Client: My target is a NUDIX hydrolase from Streptococcus: MANNDFRHERNKTVFGVRGSAIIIENNQLLTYYNEEKKTYYLPGGAIEIGESTKEAIKREVMEELGIACQVSDLLFVVENEFSLSKKNFHNIEFHYAVTLLESAPNDIFEDGNLPIKWLAINDLASYNLNPGFLKEALLHPQTTLQHIVNLNKKQ

My starting nanobody, numbered sequentially, is: EVQLVESGGGLVQPGGSLRLSCAASGFTFSFYTTAWFRQAPGKEREGVSGIDDLYGFTYYADSVKGRFTISSDNAKNTVYLQMNSLRPEDTAVYYCARGRPRRLGALRPSGMDYWGKGTLVTVSS

Predicted complex (target, then binder):
């Protein structure tokens, strides 16, 4: 099976369901850094058809980090529209709290990988972190699931 | 009927340049990472460079950073590898492959589900 990602394109809009792992250790958030875009991203990826969002997060963490994890609370559900190149994106995103069951990497380099960077929660505002709502949301965590709507962004 | 067809290989002097092309058909190009791998005689196949066209991420092995540039043309379903400042150590069969997008492990051969047949690059005086 080559690609079973929950993704579809209609009228130049790419629709999809994605999962993201929020991994915090010692008050630092695990991210990947893209030097060309100067941007930090969370671990995660597309949900596969027939897969629950928790299953997808476990799979993505194992595929990317090689570490077993425990997926716990759903922290955010995000409706996210944005444009990139000539395509529009409309994703529904599930952000889960994730605990790694093995020693966390400080810098795991496999040749060709984006470097892993641990960012202090208190300093997130100084980084170009995507998605941007995380900067404030993780600084002031809530006890209930938050629904984030990022539609019709500034034209 | 997925196809990946490499072209542009050949003999070039050290310090020279080549541009490889990978023409894709039979699938939605932008939903995959497309990557170049190479294999020299007696060595394991190694990742060279990759591109996730959906989000615009590019990946490079340390040995080629600054010398090689990957790009894509979605209208032609083609990925290019511009190879500059070539060295004898770059001599290999170069393969185009595709796989699911990943931010870590994007250049692992095990992450690829379809492979082209390869094009030979020889860097020699």
């Amino acid at each position: 099976m080559a690609n079973n990602d929950f993704r579809h394109e209609r009228n130049k809009t790419v629709f999809g369901v994605r999962g993201s792992a929020i991994i915090i250790e010692n008050n630092q958030l695990l991210t990947y850094y893209n030097e060309e875009k100067k941007t930090y991203y969370l671990p995660g990826g597309a949900i596969e058809i027939g897969e629950s969002t928790k299953e997808a997060i476990k799979r993505e963490v194992m595929e990317e980090l090689g570490i077993a994890c425990q997926v716990s609370d759903l922290l955010f559900v995000v409706e996210n529209e944005f444009s990139l190149s000539k395509k529009n994106f409309h994703n529904i995103e599930f952000h889960y709290a994730v605990t790694l069951l093995e020693s966390a990497p400080n810098d795991i380099f496999e040749d060709g990988n984006l470097p892993i960077k641990w960012l202090a929660i208190n300093d997130l505002a100084s980084y170009n972190l995507n998605p941007g709502f995380l900067k404030e949301a993780l600084l002031h965590p809530q006890t209930t699931l938050q629904h984030i709507v990022n539609l019709n962004k500034k034209q | 009927e997925v196809q990946l067809v490499e072209s542009g290989g050949g003999l070039v002097q050290p310090g020279g340049s080549l541009r490889l092309s990978c023409a894709a058909s039979g699938f939605t190009f932008s939903f995959y990472t497309t990557a170049w791998f190479r294999q020299a005689p007696g060595k394991e196949r190694e990742g060279v460079s990759g591109i996730d066209d959906l989000y615009g991420f590019t990946y490079y092995a340390d040995s080629v950073k600054g010398r090689f540039t990957i790009s894509s043309d979605n209208a032609k379903n083609t990925v290019y590898l511009q190879m500059n400042s070539l060295r004898p150590e770059d001599t290999a069969v170069y393969y185009c492959a595709r796989g699911r997008p990943r931010r870590l492990g994007a250049l692992r051969p095990s992450g690829m589900d379809y492979w082209g047949k390869g094009t030979l690059v020889t860097v020699s005086s």

Consultant: All structures and binding effects here are computed rather than measured, and may be mistaken.

Client: How would you describe the impact of L54I/P101A on binding?

Consultant: Strongly negative, the predictions say. In CDR2, Leu54 rests against the target's strand residues Arg7, Val14 and Phe89, while Pro101 in CDR3 only grazes its Asp5. The mutant has no reliable placement. Isoleucine's earlier branching might fit poorly, or losing proline might loosen CDR3.

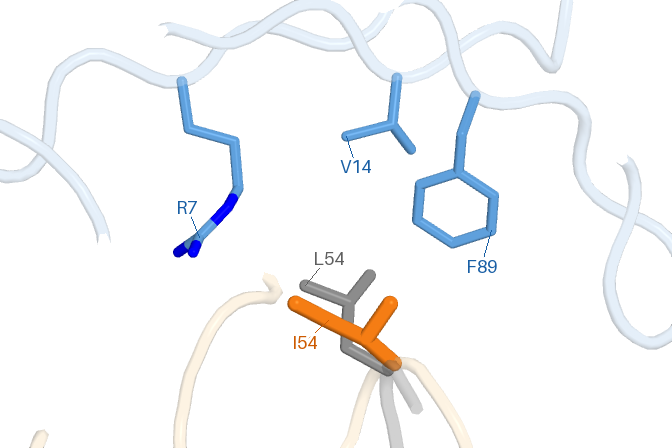
L54I, overlaid on the parent's pose near target Arg7, Val14 and Phe89, with the old side chain gray, the new orange and target residues blue. These views use one predicted model apiece and draw its polar contacts as dashes; the text follows the consensus of the predictions, so the two can differ.

Client: Would F31N/D113Y be worth keeping?

Consultant: No, predicted binding declines. Phe31 in CDR1 lies against target Arg7 and His8 and makes a backbone hydrogen bond to Asn3; asparagine trades these for a bond to Lys87. The binder's Tyr113 reaches target Met1, where aspartate had no steady partner, but Arg100 loses its salt bridge to target Glu60.

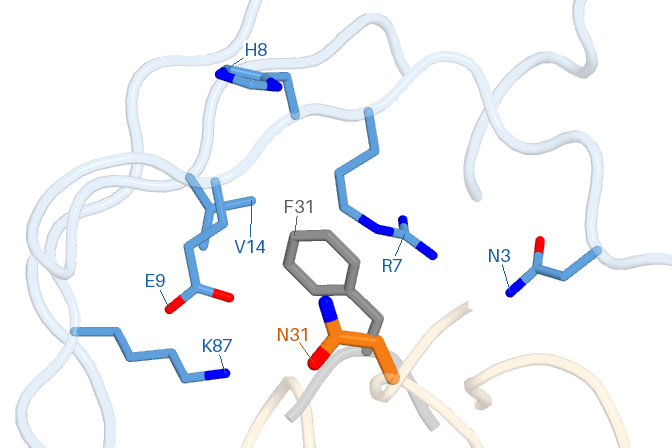
F31N with target Asn3, Arg7, His8 and Lys87.

Client: True or false: compared with the parent sequence, F57P/R100Q changes binding very little.

Consultant: False; modelled binding deteriorates sharply, leaving no dependable pose. Arg100 in CDR3 forms salt bridges with the target's Asp5, Glu48, Glu60 and Glu63, which neutral glutamine cannot do. Proline also removes the CDR2 ring that meets target Lys37, Tyr41 and Leu114, so either swap could be responsible.

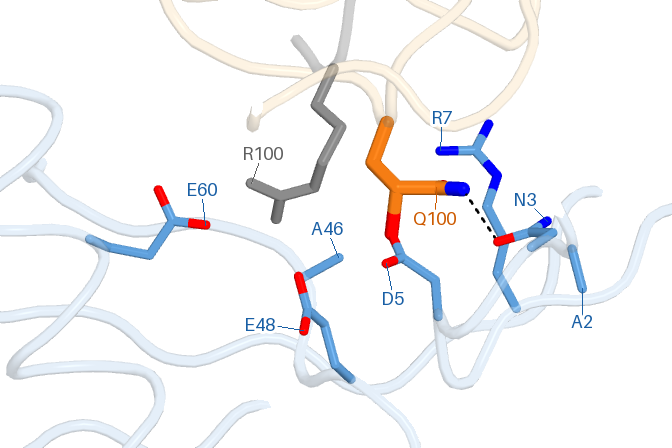
R100Q with target Asp5, Glu48 and Glu60.

Client: Is binding enhanced by F31M/F57Y?

Consultant: No, it is predicted to diminish. Met31 keeps contact with target Arg7 but not His8 or Asn3. Tyr57 lies against target Asn34 and Lys37, giving up Tyr41 and Leu114. The binder's Tyr59 also leaves Leu114, so lost hydrophobic contact may contribute.

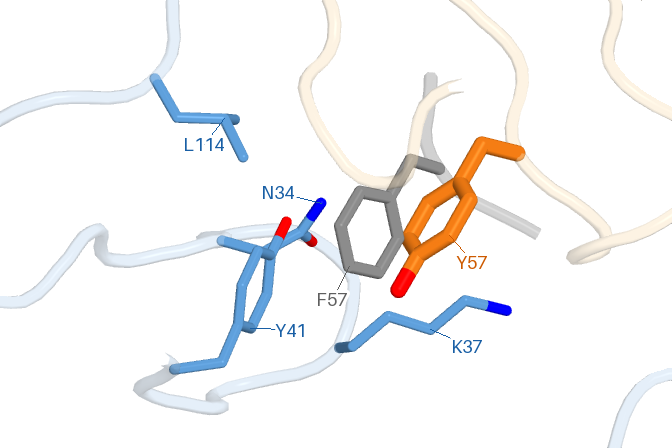
F57Y with target Asn34, Lys37, Tyr41 and Leu114.

Client: Tell me whether Y59Q/R100H improves affinity.

Consultant: No, predicted affinity drops steeply, and no credible complex emerges. Glutamine removes the CDR2 ring touching target Leu114. Histidine is shorter than arginine and mostly uncharged, so it probably serves the acidic cluster around the binder's position 100 poorly.

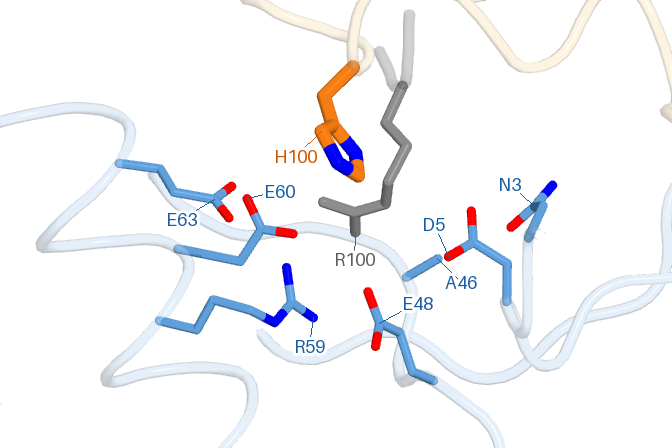
R100H with target Asp5, Glu48, Glu60 and Glu63.

Client: So if I introduce Y55N/P101A, does binding go down?

Consultant: Yes, it drops a long way in the model, with no trustworthy pose. Tyr55 in CDR2 hydrogen-bonds to target Arg18 while covering Leu84 and Phe89, a double job that asparagine seems too small for. However, P101A appears in an earlier failed mutant too and could be the cause.

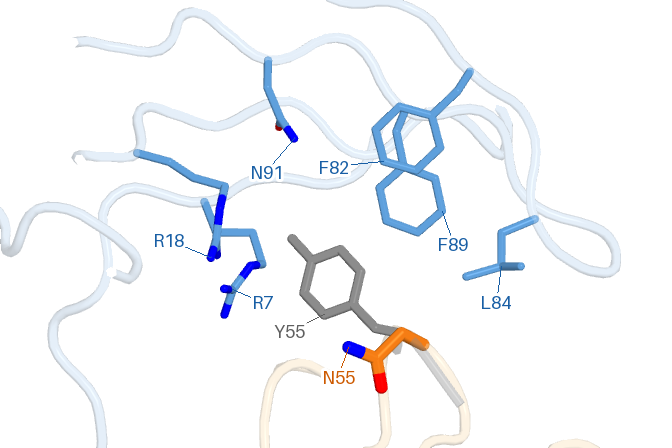
Y55N, overlaid on the parent's pose near target Arg18, Leu84 and Phe89.

Client: What impact does L107A/D113S have?

Consultant: Negligible, going by the predictions. Both swaps are in CDR3. Ala107 touches target Asn113 where leucine met Gly112, and Ser113 just brushes target Met1. The binder shifts, gaining contact between Phe57 and target Leu84 but losing that between Tyr59 and target Leu114. Such exchanges may cancel, and the parent sequence stays.

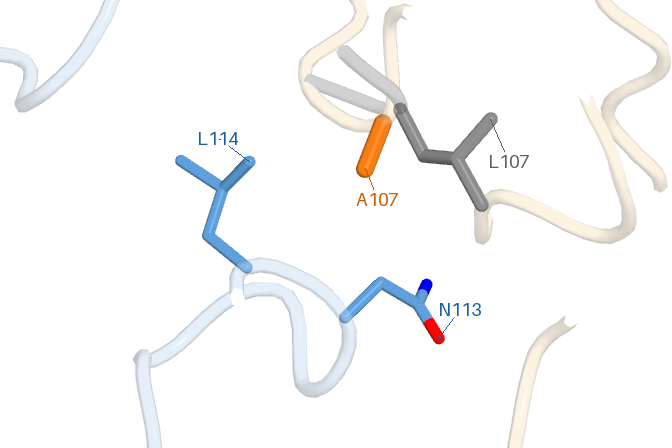
L107A near target Asn113 and Leu114, with the old binder overlaid on the new pose.

Client: If I adopt R103F/R108K, is it worth keeping?

Consultant: No, computed binding declines. In CDR3, Phe103 keeps the contact with target Tyr32, adds Leu114 and removes a positive charge near Arg18. But Lys108 finds no steady partner, whereas arginine bonds to target Glu110 and the Glu63 backbone. Charge alone may not replace arginine's reach and hydrogen-bonding geometry.

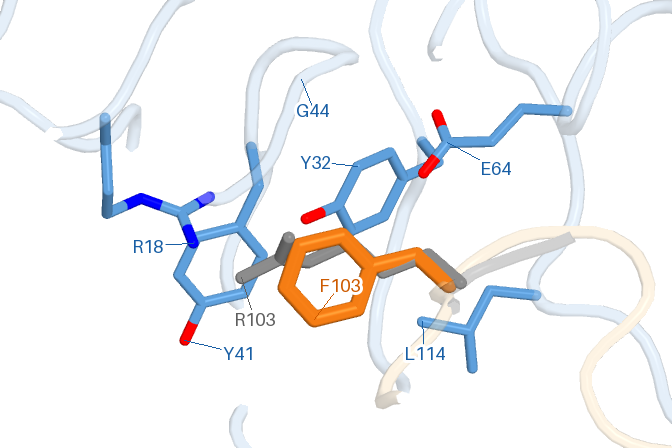
R103F with target Arg18, Tyr32 and Leu114.

Client: True or false: F31D/F57S makes little difference to binding.

Consultant: False; predicted binding deteriorates badly, and the mutant cannot be placed with any certainty. Small polar side chains replace both the ring against target Arg7 and His8 and the ring against Lys37, Tyr41 and Leu114. This mutant cannot tell us which loss matters.

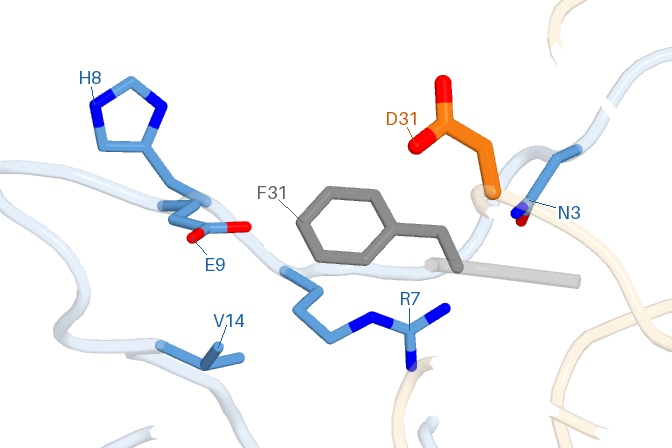
F31D with target Asn3, Arg7 and His8.

Client: Does F31D/L104R enhance binding?

Consultant: Yes, the model has it enhanced. Asp31 keeps the backbone bond to target Asn3 and forms a salt bridge with Arg7. In CDR3, Arg104 retains leucine's contacts with target Tyr32, Glu64, Asn113 and Ile116, and adds hydrogen bonds to the Glu64 and Leu114 backbones. Its long stem and polar tip appear to suit this mixed pocket. Both swaps enter the parent sequence, which also suggests Asp31 alone does not explain the previous result.

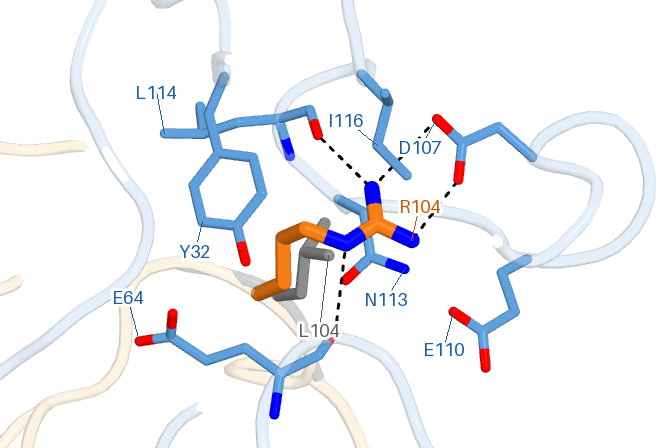
L104R with target Tyr32, Glu64, Asn113, Leu114 and Ile116.

Client: Can you say whether Y32A/R104A improves affinity?

Consultant: No, expected affinity drops. The binder's Tyr32, in CDR1, leans on target Asn3 and bonds to its backbone; alanine has no lasting contact. Ala104 still touches the target's Tyr32 and Glu64 but loses Asn113, Ile116 and the backbone bonds. Both sites probably need more reach.

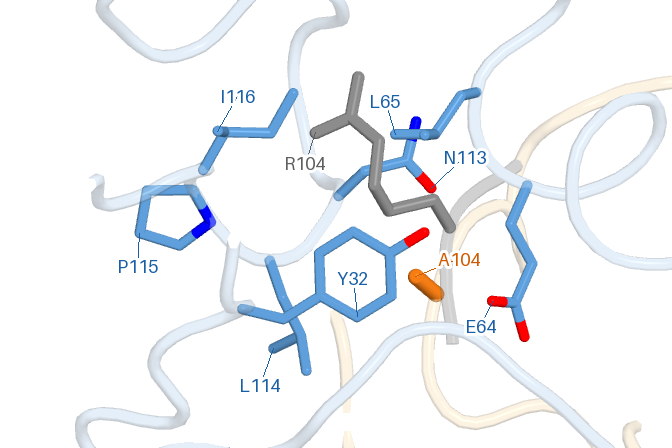
R104A with target Tyr32, Glu64, Leu114 and Ile116.

Client: So with F57Y/L107P, does binding go down?

Consultant: Yes, it drops heavily in the prediction. Tyr57 leaves target Lys37, Tyr41 and Leu114 and only skims Gly112 and Asn113, while Pro107 loses leucine's faint touch on Gly112. The binder moves, and CDR1 lets go of target Asn3. Proline may distort CDR3, though F57Y also features in an earlier setback.

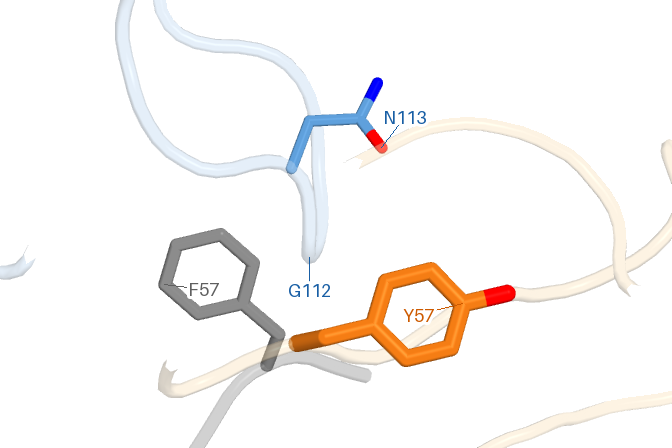
F57Y near target Gly112 and Asn113, with the old binder overlaid on the new pose.

Client: How would you describe the effect of R100N/R104Y?

Consultant: Very negative, according to the model, which finds no convincing pose. Asn100 cannot form arginine's salt bridges to target Asp5, Glu48 and Glu63. A rigid tyrosine at 104 seems unlikely to reproduce the bonds to the target's Glu64 and Leu114 backbones.

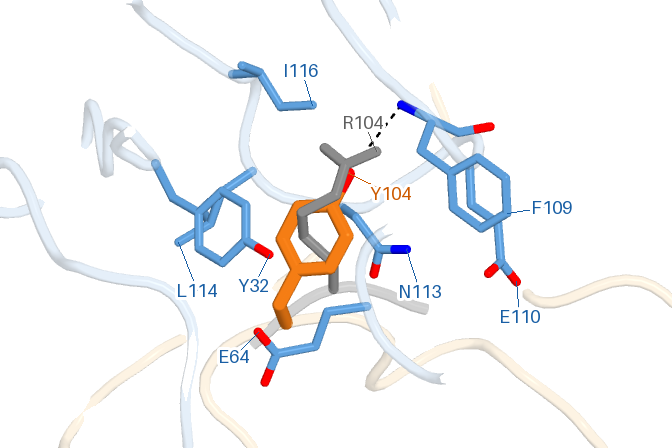
R104Y with target Tyr32, Glu64, Leu114 and Ile116.

Client: Would G56E/R102S be worth adopting?

Consultant: Yes, predicted binding improves. Gly56 in CDR2 hardly reaches target Lys37 and Ser85. Glutamate lies along Leu84 and Ser85, hydrogen-bonds to Ser85's side chain and backbone, and bonds to Lys37 through its own backbone. Position 102 in CDR3 is marginal with either residue, so Glu56 is the likelier contributor, though it is not tested alone. Both join the parent sequence.

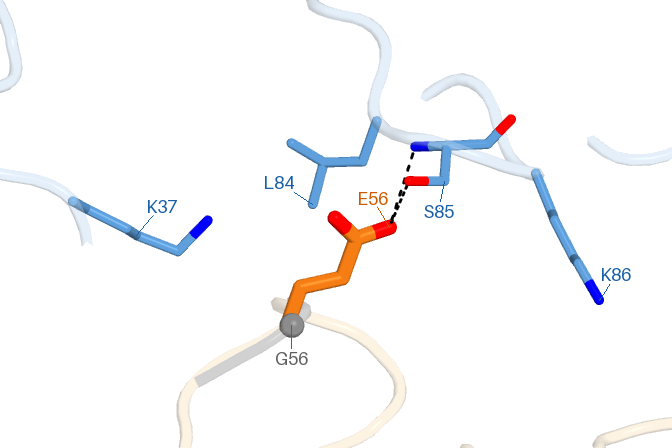
G56E with target Lys37, Leu84, Ser85 and Lys86.

Client: True or false: L54I/R104L leaves binding much the same.

Consultant: False; computed binding deteriorates greatly. Ile54 keeps target Phe89 but loses Arg7 and Lys87. Leu104 keeps target Tyr32 and Glu64 but loses Ile116, the hydrogen bonds and the salt bridge that arginine now makes with Glu110. That fits a preference for arginine, although L54I may share the blame.

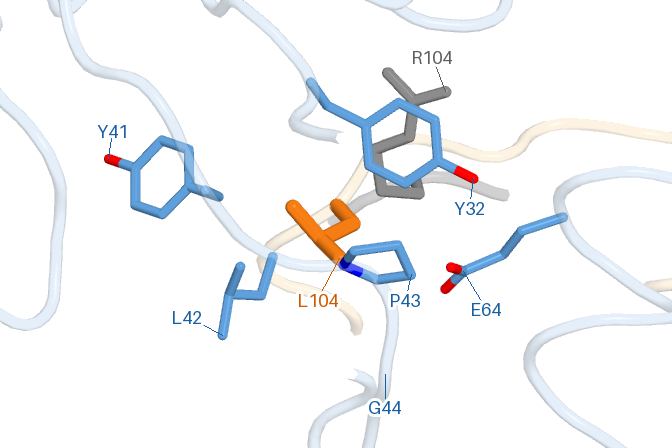
R104L near target Tyr32 and Glu64, with the old binder overlaid on the new pose.

Client: Is binding enhanced by F57N/G111Q?

Consultant: Yes, it is predicted to be. Asn57 replaces the ring's contacts with target Lys37 and Tyr41 by hydrogen bonds to Asn34 and Lys37. Elsewhere, the binder's Arg103 gains a bond to target Ser20. Position 111 in CDR3 has no steady contact before or after, so any effect there is probably indirect. An amide may suit position 57 in a way that serine, proline and tyrosine do not, but their accompanying swaps differ. Both swaps are kept.

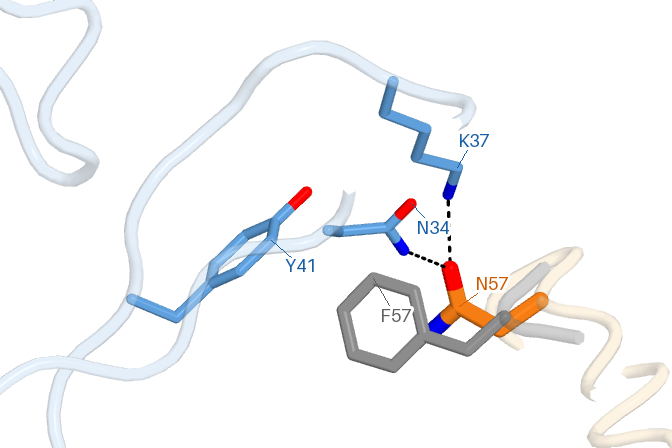
F57N with target Asn34, Lys37 and Tyr41.

Client: Which design comes out best overall?

Consultant: That last mutant, which carries F31D/G56E/F57N/R102S/L104R/G111Q. Its interface is modelled with confidence, and it is predicted to bind far better than the starting nanobody.

Its sequence is: EVQLVESGGGLVQPGGSLRLSCAASGFTFSDYTTAWFRQAPGKEREGVSGIDDLYENTYYADSVKGRFTISSDNAKNTVYLQMNSLRPEDTAVYYCARGRPSRRGALRPSQMDYWGKGTLVTVSS

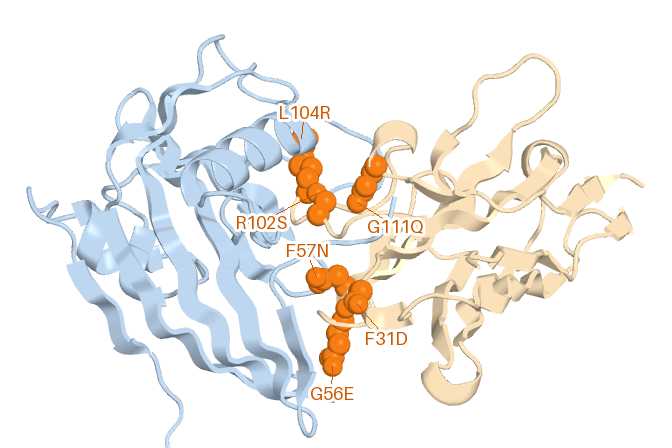
The whole final complex, with the target pale blue, the binder pale orange and side chains that differ from the start as orange spheres.

Client: What does this target want from a binder?

Consultant: The predictions favor arginines in CDR3, facing an acidic surface. Arg100 pairs with target Asp5, Glu48 and Glu60. Arg104 lies against target Tyr32 and Ile116, and both it and Arg108 bond to Glu110 and the backbone of the helix carrying Glu64. Arg103 reaches target Ser20 and the Leu42 and Pro43 backbones, despite the like charge of Arg18 nearby.

In CDR2, they favor Leu54 and Tyr55 against target Phe89, with the tyrosine also bonding to Arg18, and Tyr59 against target Leu114. Between them come polar side chains: Glu56 for the target's Ser85 loop, and Asn57 for its Asn34 and Lys37. In CDR1, they favor Asp31 opposite target Arg7 and Tyr32 against target Asn3.

They argue against neutral residues at binder position 100, lysine at 108, replacing arginine at 104, isoleucine at 54, alanine at 101, and proline at 57 or 107. Since every mutant carries paired swaps, these preferences remain inferences about the individual positions.